# Substitutions in a nanobody designed against the toxin HigB-2

Target, the bacterial toxin HigB-2: MHFIETSVFTRRIVELLSDDEYRELQAYLFNFPDAGKLIPGSGGLRKLRWSIAGTGRRGGVRVIYYWVVQQDIILFLFAFRKNERADLTPEQIRALRQVVEKEYP

Starting nanobody (numbered sequentially, not by an antibody scheme): QLQLQESGPGLVKPSETLSLTCTVSGGPLLRVYQFLGWIRQPPGKGLEWIGHIDGDRKTYYEPSLENRVTISVDTSKNQFSLKLSSVTAADTAVYYCARVDFSKPSDHRGQGTLVTVSS

Predicted structure:
């Protein structure tokens, strides 16, 4: 399995997770690539709620990704904390869908 | 206060190229968390995304339009543009420029400009 990142994800994930926490997220999706819930109307984008172990924090990190089943690729699209913002807007979802359509037609 | 304004011809002949410019004022054109894009709404239909360009200058187009569309930026003028070639009446729509900002819960969109394709 390969993990690929958008530029917006790469910059955000270093703000949200330590390297070890990010490796745990990758290990989880390696074993459970369909764990994220499908976002309705998104063309297959998934949202995963990821909790930081042992922190006791309310809310976690939300990870938006696409699973390229045939190529065994996880494309990380964006990430955010639940308490910093609401879910993505329809325009933001559409923009991320266009990234997927270009990279994996 | 950030503002986006579309400009360009409101009438285009069939087979010609539709060309629009979006001028961004009140802020920088494109930053790391931002996409610049074009949306259209044909008469009686919903919003249709045409495509966008990201901070690394990668372009992403709707597959049905990919062979006819070009989006480009001009940072010196704080502008970005749309070119849609070989237009037909089906390309008649209100065209909006937009900036999608993943660092914020909201996005910015222009007021829209009607482009009619007619002989």
């Amino acid at each position: 399995m390969h993990f690929i990142e958008t530029s917006v994800f790469t910059r955000r994930i270093v703000e949200l997770l330590s390297d070890d926490e990010y490796r745990e997220l990758q290990a989880y999706l390696f074993n459970f690539p369909d764990a994220g819930k499908l976002i309705p109307g998104s063309g297959g984008l998934r949202k995963l709620r990821w909790s930081i172990a042992g922190t006791g924090r309310r809310g976690g990190v939300r990870v938006i990704y696409y699973w390229v089943v045939q190529q065994d690729i996880i494309l990380f699209l964006f990430a955010f904390r639940k308490n910093e913002r609401a879910d993505l807007t329809p325009e933001q979802i559409r923009a991320l869908r266009q990234v997927v359509e270009k990279e994996y037609p | 206060q950030l503002q986006l304004q579309e400009s360009g011809p409101g009438l285009v002949k069939p087979s010609e190229t539709l060309s629009l410019t979006c001028t961004v004022s009140g802020g920088p054109l494109l930053r790391v968390y931002q996409f610049l894009g074009w949306i259209r709404q044909p008469p009686g239909k919903g919003l249709e995304w045409i495509g966008h360009i990201d901070g690394d200058r990668k372009t992403y187009y709707e597959p049905s339009l990919e062979n006819r569309v070009t989006i480009s930026v001009d940072t010196s003028k704080n502008q970005f543009s749309l070119k849609l070639s070989s237009v037909t009446a089906a390309d008649t729509a209100v065209y909006y420029c937009a900036r999608v900002d993943f660092s914020k819960p909201s996005d910015h969109r222009g007021q829209g400009t009607l482009v009619t394709v007619s002989s």

All structures and binding outcomes here were computed, and none was measured in an assay.

1. The predicted effect of F102T, in the binder's CDR3, was unfavorable. The substitution exchanged a large aromatic side chain for a small, polar, branched one. Neither the starting design nor the variant could be placed reliably on the target, so no particular contact explained the result, although lost hydrophobic surface was a possible cause. The starting design remained the parent, the best design so far and the basis for the next variant.

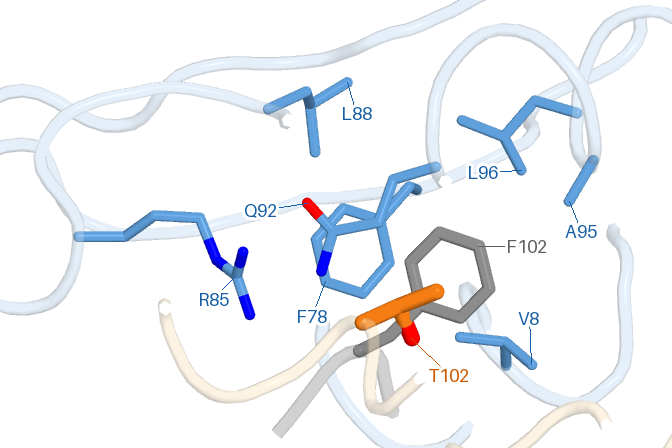
F102T near target V8, F78, Q92 and L96, with the old side chain in gray, the new one in orange and target residues in blue. Only one of the repeated predictions is pictured each time, with dashes for its possible hydrogen bonds; the description keeps to bonds found in a majority of the models.

2. With T59I in CDR2 and D107T in CDR3, the complex was predicted to be less stable. The first substitution replaced a hydroxyl with more hydrocarbon, and the second removed a negative charge. The binding geometry was still uncertain, and the effects of the two could not be separated. Neither was kept.

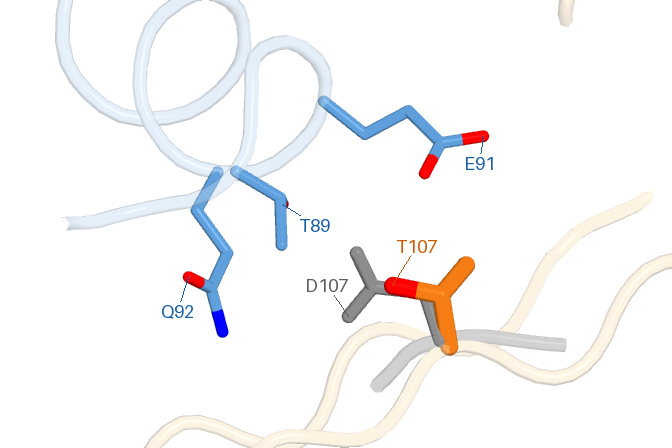
D107T beside target T89, E91 and Q92.

3. Modelling Y60Q, in CDR2, suggested poorer binding to the target. Glutamine can form hydrogen bonds but lacks the broad, flat ring of tyrosine. Because this substitution was made alone, it hinted that the ring was useful, though there was no dependable structure to show how. The parent kept Y60.

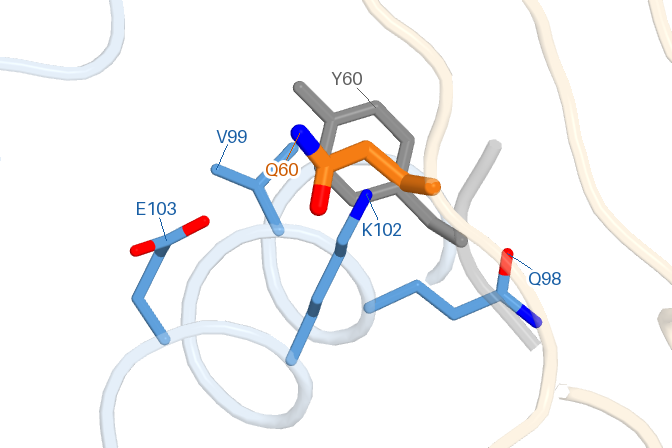
Y60Q beside target Q98, V99, K102 and E103.

4. For the variant with T59Q in CDR2 and K104L and D107H in CDR3, binding was expected to be weaker than the parent's. CDR3 lost both a positive and a negative charge, while CDR2 gained a longer polar side chain. No settled arrangement on the target emerged to explain the decline, and all three were discarded.

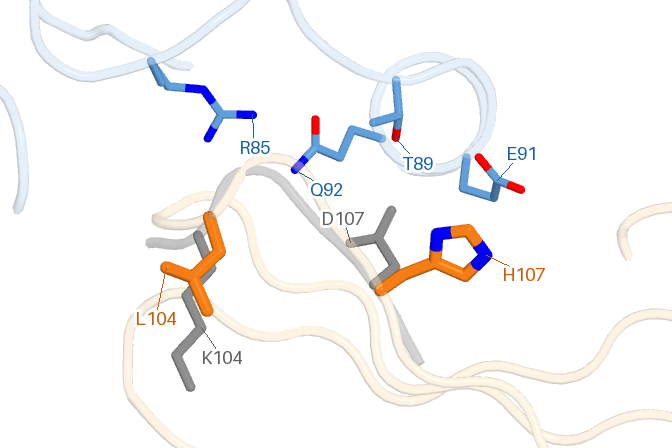
D107H and K104L with target R85, T89, E91 and Q92.

5. The binder was altered by Y33D in CDR1 and by T59Q and Y60Q in CDR2, and its predicted grip on the target loosened. Two aromatic rings gave way to smaller polar or charged groups. Y60Q had already been unfavorable alone and may have contributed, but the contacts remained unresolved. The parent was unchanged.

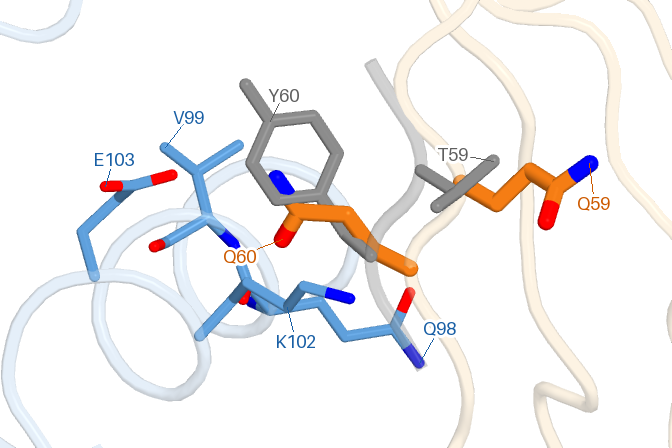
Y60Q and T59Q with target Q98, V99, K102 and E103.

6. Against the target, the variant with F102L and K104S, both in CDR3, was predicted to perform better than the parent. The binder now took up a defined position. Its L102 lay against target F78, on a strand, and against target Q92 and L96, on a helix, while its backbone hydrogen-bonded to target R85. The backbone of binder S104 bonded to target Q92. Leucine may have fitted this largely hydrophobic site better than a rigid ring, and removing lysine may have eased repulsion near target R85. Neither substitution could be credited alone, and both passed into the new parent.

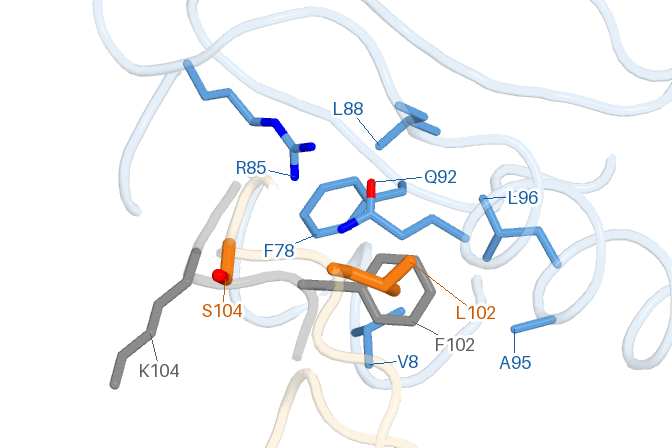
F102L and K104S with target F78, R85, Q92 and L96.

7. The computed effect of D56H in CDR2 together with L102H in CDR3 was strongly unfavorable. In the parent, binder D56 hydrogen-bonded to target S7, and binder L102 nestled against target F78, Q92 and L96. With histidine at both positions, the binder no longer had a reliable placement. A polar ring probably suited the hydrophobic site poorly, though disturbing the bond to target S7 could also have mattered. The pair was dropped.

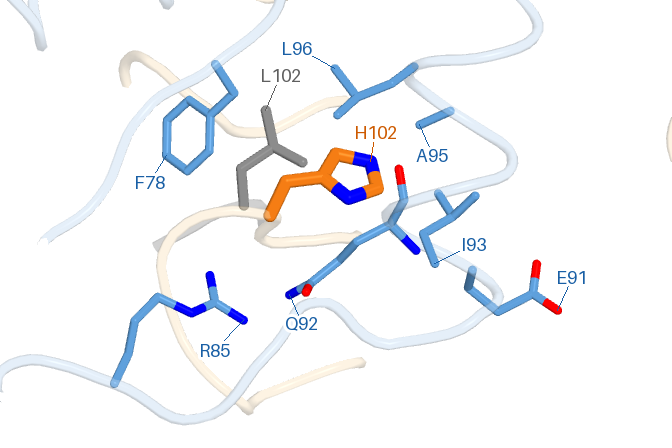
L102H, with the variant laid onto the parent's pose, near target F78, R85, Q92 and L96.

8. Once the binder acquired P105N in CDR3, the complex was predicted to be more stable. Proline had only grazed target R85 and T89, whereas asparagine hydrogen-bonded to target R85. New hydrogen bonds also joined the backbone of binder S104 to target R85, and binder D107 to target Q92. The amide apparently suited this polar target loop, and release from proline's backbone constraint may have let the neighboring residues settle. This variant became the parent.

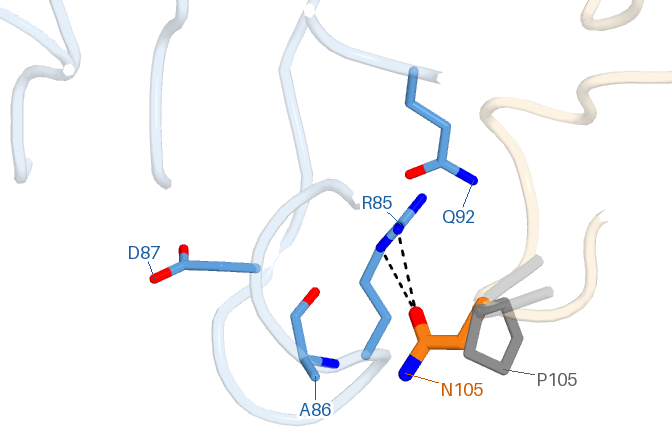
P105N with target R85, A86, D87 and Q92.

9. Modelling Y33P, in CDR1, pointed to poorer binding. Tyrosine had rested against target V8 and F78, but proline reached only V8. Binder V32 also lost its contact with target R11, and binder N105 merely touched target R85 instead of hydrogen-bonding to it. Proline was probably too short to span the target's helix and strand, and it may have reshaped CDR1 as well. Y33 stayed.

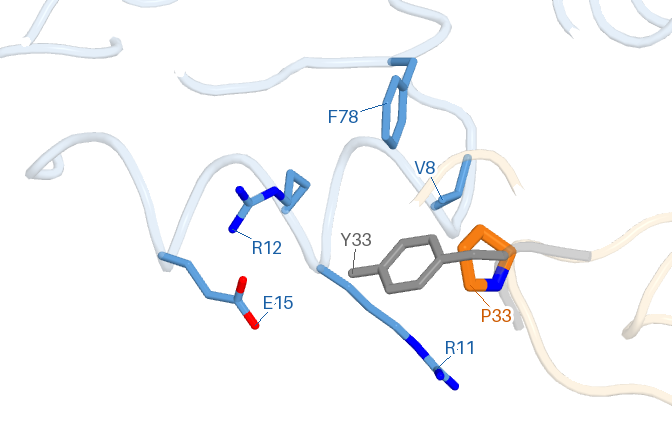
Y33P with target V8, R11, R12, E15 and F78.

10. For the L102T variant, binding was expected to be far weaker than the parent's. The CDR3 leucine had fitted against target F78, Q92 and L96, and with threonine the complex lost its defined geometry altogether. This single substitution showed how much the prediction depended on binder position 102. As in variant 1, threonine seemed too small and polar to replace a hydrophobic side chain there. Leucine was retained.

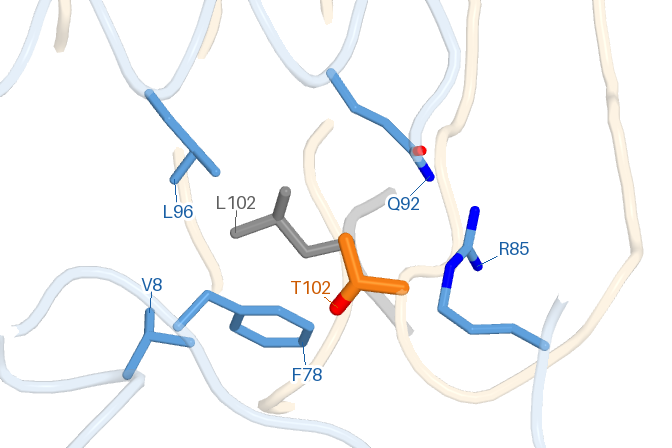
L102T with target V8, F78, R85, Q92 and L96.

11. The binder received Y33F in CDR1 and D107K in CDR3, and its modelled hold on the target weakened. Phenylalanine preserved the contacts with target V8 and F78. Lysine lay against target E91 and formed a salt bridge with it, but gave up aspartate's hydrogen bonds to target T89 and Q92. The backbone bond from binder S104 to target R85 also disappeared. The new charge pair may have been a poor trade for that network, although the missing tyrosine hydroxyl could not be ruled out. Neither substitution was kept.

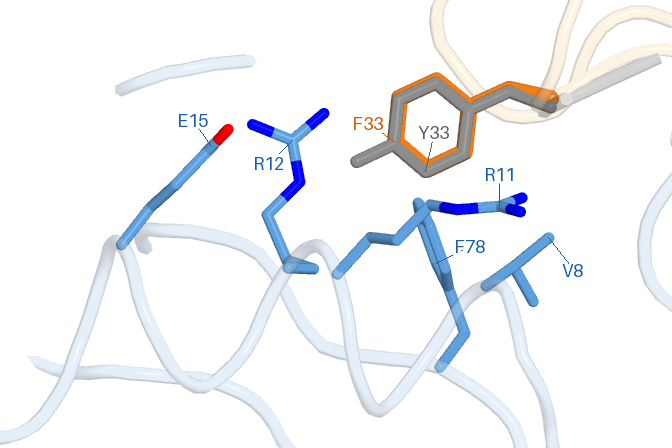
Y33F with target V8, R11, R12, E15 and F78.

12. The variant carrying F35L in CDR1, K58L in CDR2 and D107N in CDR3 was predicted to perform far worse than the parent. Binder F35 had contacted target A95 and V99, binder D107 had hydrogen-bonded to target T89 and Q92, and binder K58 had lacked a consistent partner. The variant could not be positioned with confidence. Neutral asparagine might have supported those hydrogen bonds less well, but the cause could not be assigned among three substitutions. The parent stood.

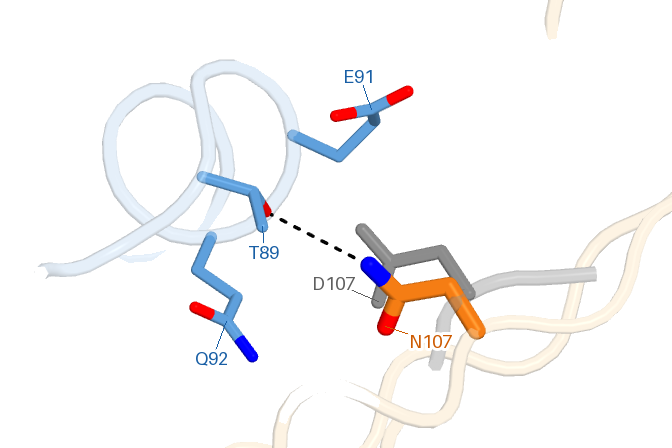
D107N beside target T89, E91 and Q92.

13. The predicted effect of V32Y in CDR1, combined with V100T and S104Y in CDR3, was unfavorable. Binder Y32 kept valine's contact with target R11 and added a hydrogen bond to it. However, binder T100 touched target Q92 without reaching E91 as valine had, and the backbone of binder Y104 kept its bond to target Q92 but lost the one to R85. Binder D107 also lost its bond to target Q92. The losses around CDR3 plausibly outweighed any gain in CDR1, and the variant was set aside.

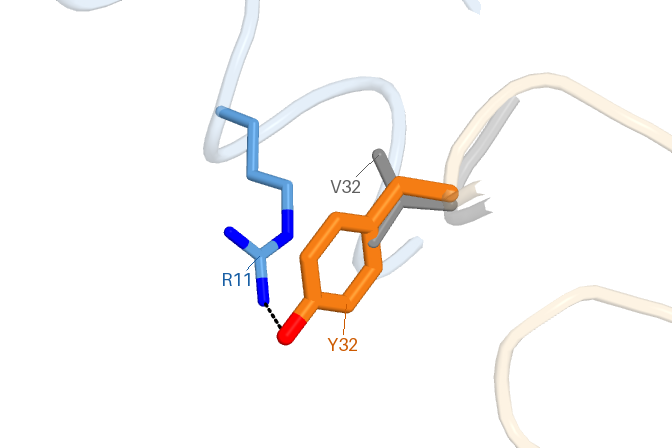
V32Y beside target R11.

14. With D56H in CDR2 and L102D in CDR3, the complex was predicted to be much less stable. The parent's hydrogen bond to target S7 and its leucine contacts with target F78, Q92 and L96 gave way to an undefined arrangement. Burying a carboxylate among hydrophobic groups is costly because it must shed water without finding good replacement partners. That was a likely factor, though D56H again confounded the reading. Both were rejected.

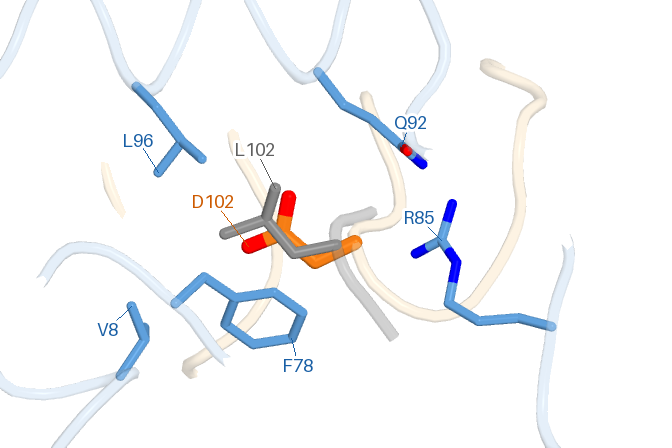
L102D, with the variant laid onto the parent's pose, near target V8, F78, R85, Q92 and L96.

15. Modelling V32Y in CDR1 with S103T in CDR3 suggested better binding. Tyrosine lay against target R11, as valine had. Threonine brushed target F78 and R85, where serine had brushed only R85. Binder N105 exchanged its hydrogen bond to target R85 for one to the backbone of target A86. A ring may have offered target R11 a broader surface, but these modest shifts did not clearly explain the gain. The contrast with variant 13 showed why a substitution is hard to judge in company. Both entered the new parent.

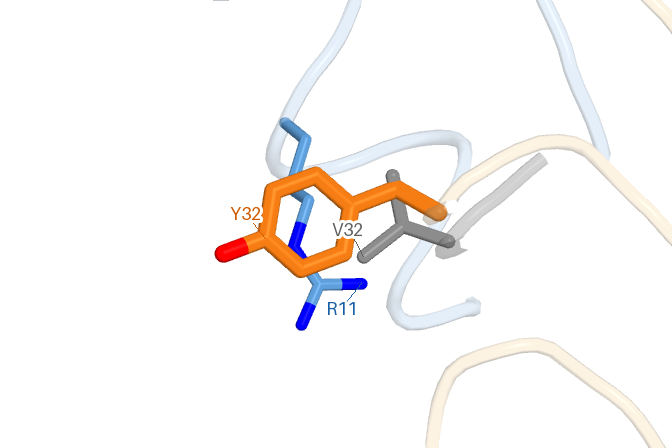
V32Y shown with target R11.

16. For the variant with D56Q in CDR2 and N105I in CDR3, binding was expected to be far weaker than the parent's. Binder D56 had made a hydrogen bond to target S7 and a salt bridge with target R11. Binder N105 had leaned on target R85 and bonded to the backbone of target A86. The variant had no trustworthy placement. Glutamine lacks the charge for a salt bridge and isoleucine's side chain cannot hydrogen-bond, so either loss could have been responsible. Neither substitution was carried forward.

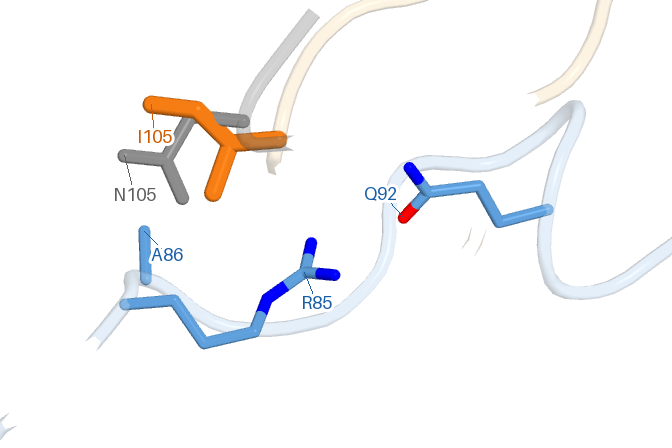
N105I, with the variant laid onto the parent's pose, near target R85, A86 and Q92.

17. The binder was altered by V100L in CDR3, and its predicted grip stayed about as it was. Leucine lay against target E91 and Q92 just as valine had, and binder D107 gained some packing against target Q92. This part of the target helix seemed to accept either aliphatic side chain. With no clear advantage from the change, the parent kept valine.

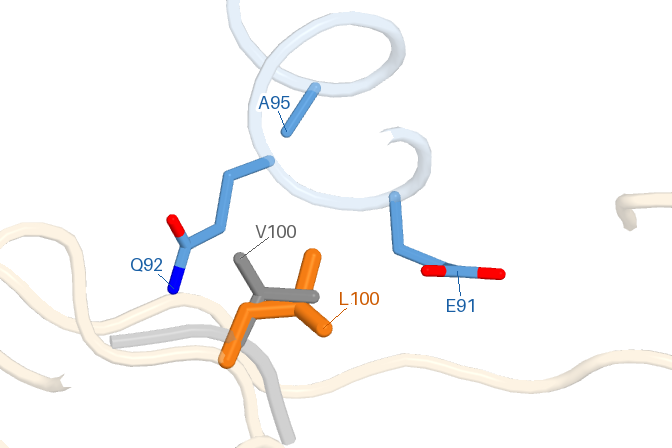
V100L beside target E91, Q92 and A95.

18. Against the target, the variant with R31G and F35L in CDR1 and V100L in CDR3 was predicted to perform better than the parent. Binder position 31 had no lasting target contact before or after. Binder L35 only skimmed target A95, which phenylalanine had pressed against, and binder L100 kept the contacts with target E91 and Q92. The gains lay elsewhere: binder Y33 hydrogen-bonded to target E15, binder H52 bonded to target Q98, and binder framework residue W49 met target E91. Binder L102 lost contact with target L96. Smaller CDR1 side chains may have let the binder reseat itself. V100L had been neutral alone, so the benefit presumably required at least one CDR1 substitution. All three were kept.

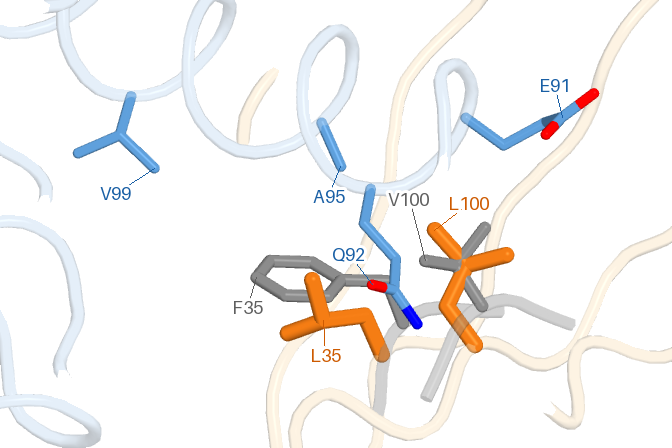
V100L and F35L with target E91, Q92, A95 and V99.

Variant 18 was the best design overall, carrying R31G, V32Y, F35L, V100L, F102L, S103T, K104S and P105N. It was predicted to bind far better than the starting nanobody, with moderate confidence in the modelled interface.

Final sequence: QLQLQESGPGLVKPSETLSLTCTVSGGPLLGYYQLLGWIRQPPGKGLEWIGHIDGDRKTYYEPSLENRVTISVDTSKNQFSLKLSSVTAADTAVYYCARLDLTSNSDHRGQGTLVTVSS

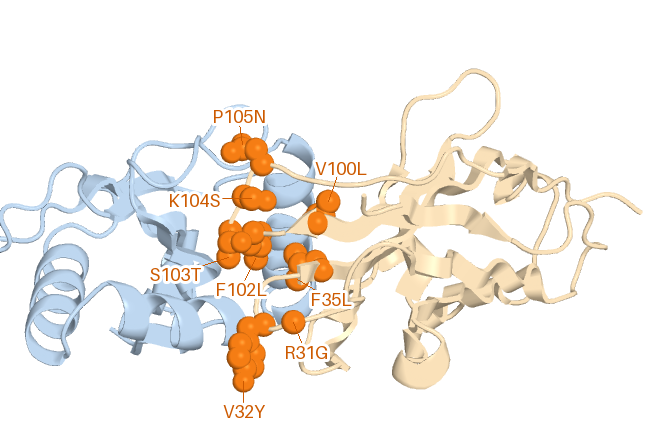
The whole final complex, with the target in pale blue, the binder in pale orange and side chains that differ from the start as orange spheres.

The predictions favored a CDR3 with a hydrophobic anchor and polar neighbors. Leucine at binder position 102 served as the anchor, finally resting against target V8, F78 and Q92, while valine or leucine at binder position 100 covered target E91 and Q92. Binder S104 bonded through its backbone to target R85 and Q92, binder N105 to the backbone of target A86 and D87, and binder D107 to target T89 and Q92. That aspartate sat near the like charge of target E91, yet every variant replacing it fared worse, always alongside other substitutions.

Outside CDR3, the favored design placed tyrosine at binder position 32 against target R11, at 33 against target V8, R11, R12, E15 and F78, and at 60 against target Q98, V99 and K102. Aspartate at binder position 56 complemented target S7 and R11, though it was never changed alone. The predictions argued most directly against threonine at binder position 102, proline at 33 or 105, and glutamine at 60. Less directly, they discouraged other polar or charged side chains at 102 and the loss of the hydrogen-bonding groups found at 56, 105 and 107.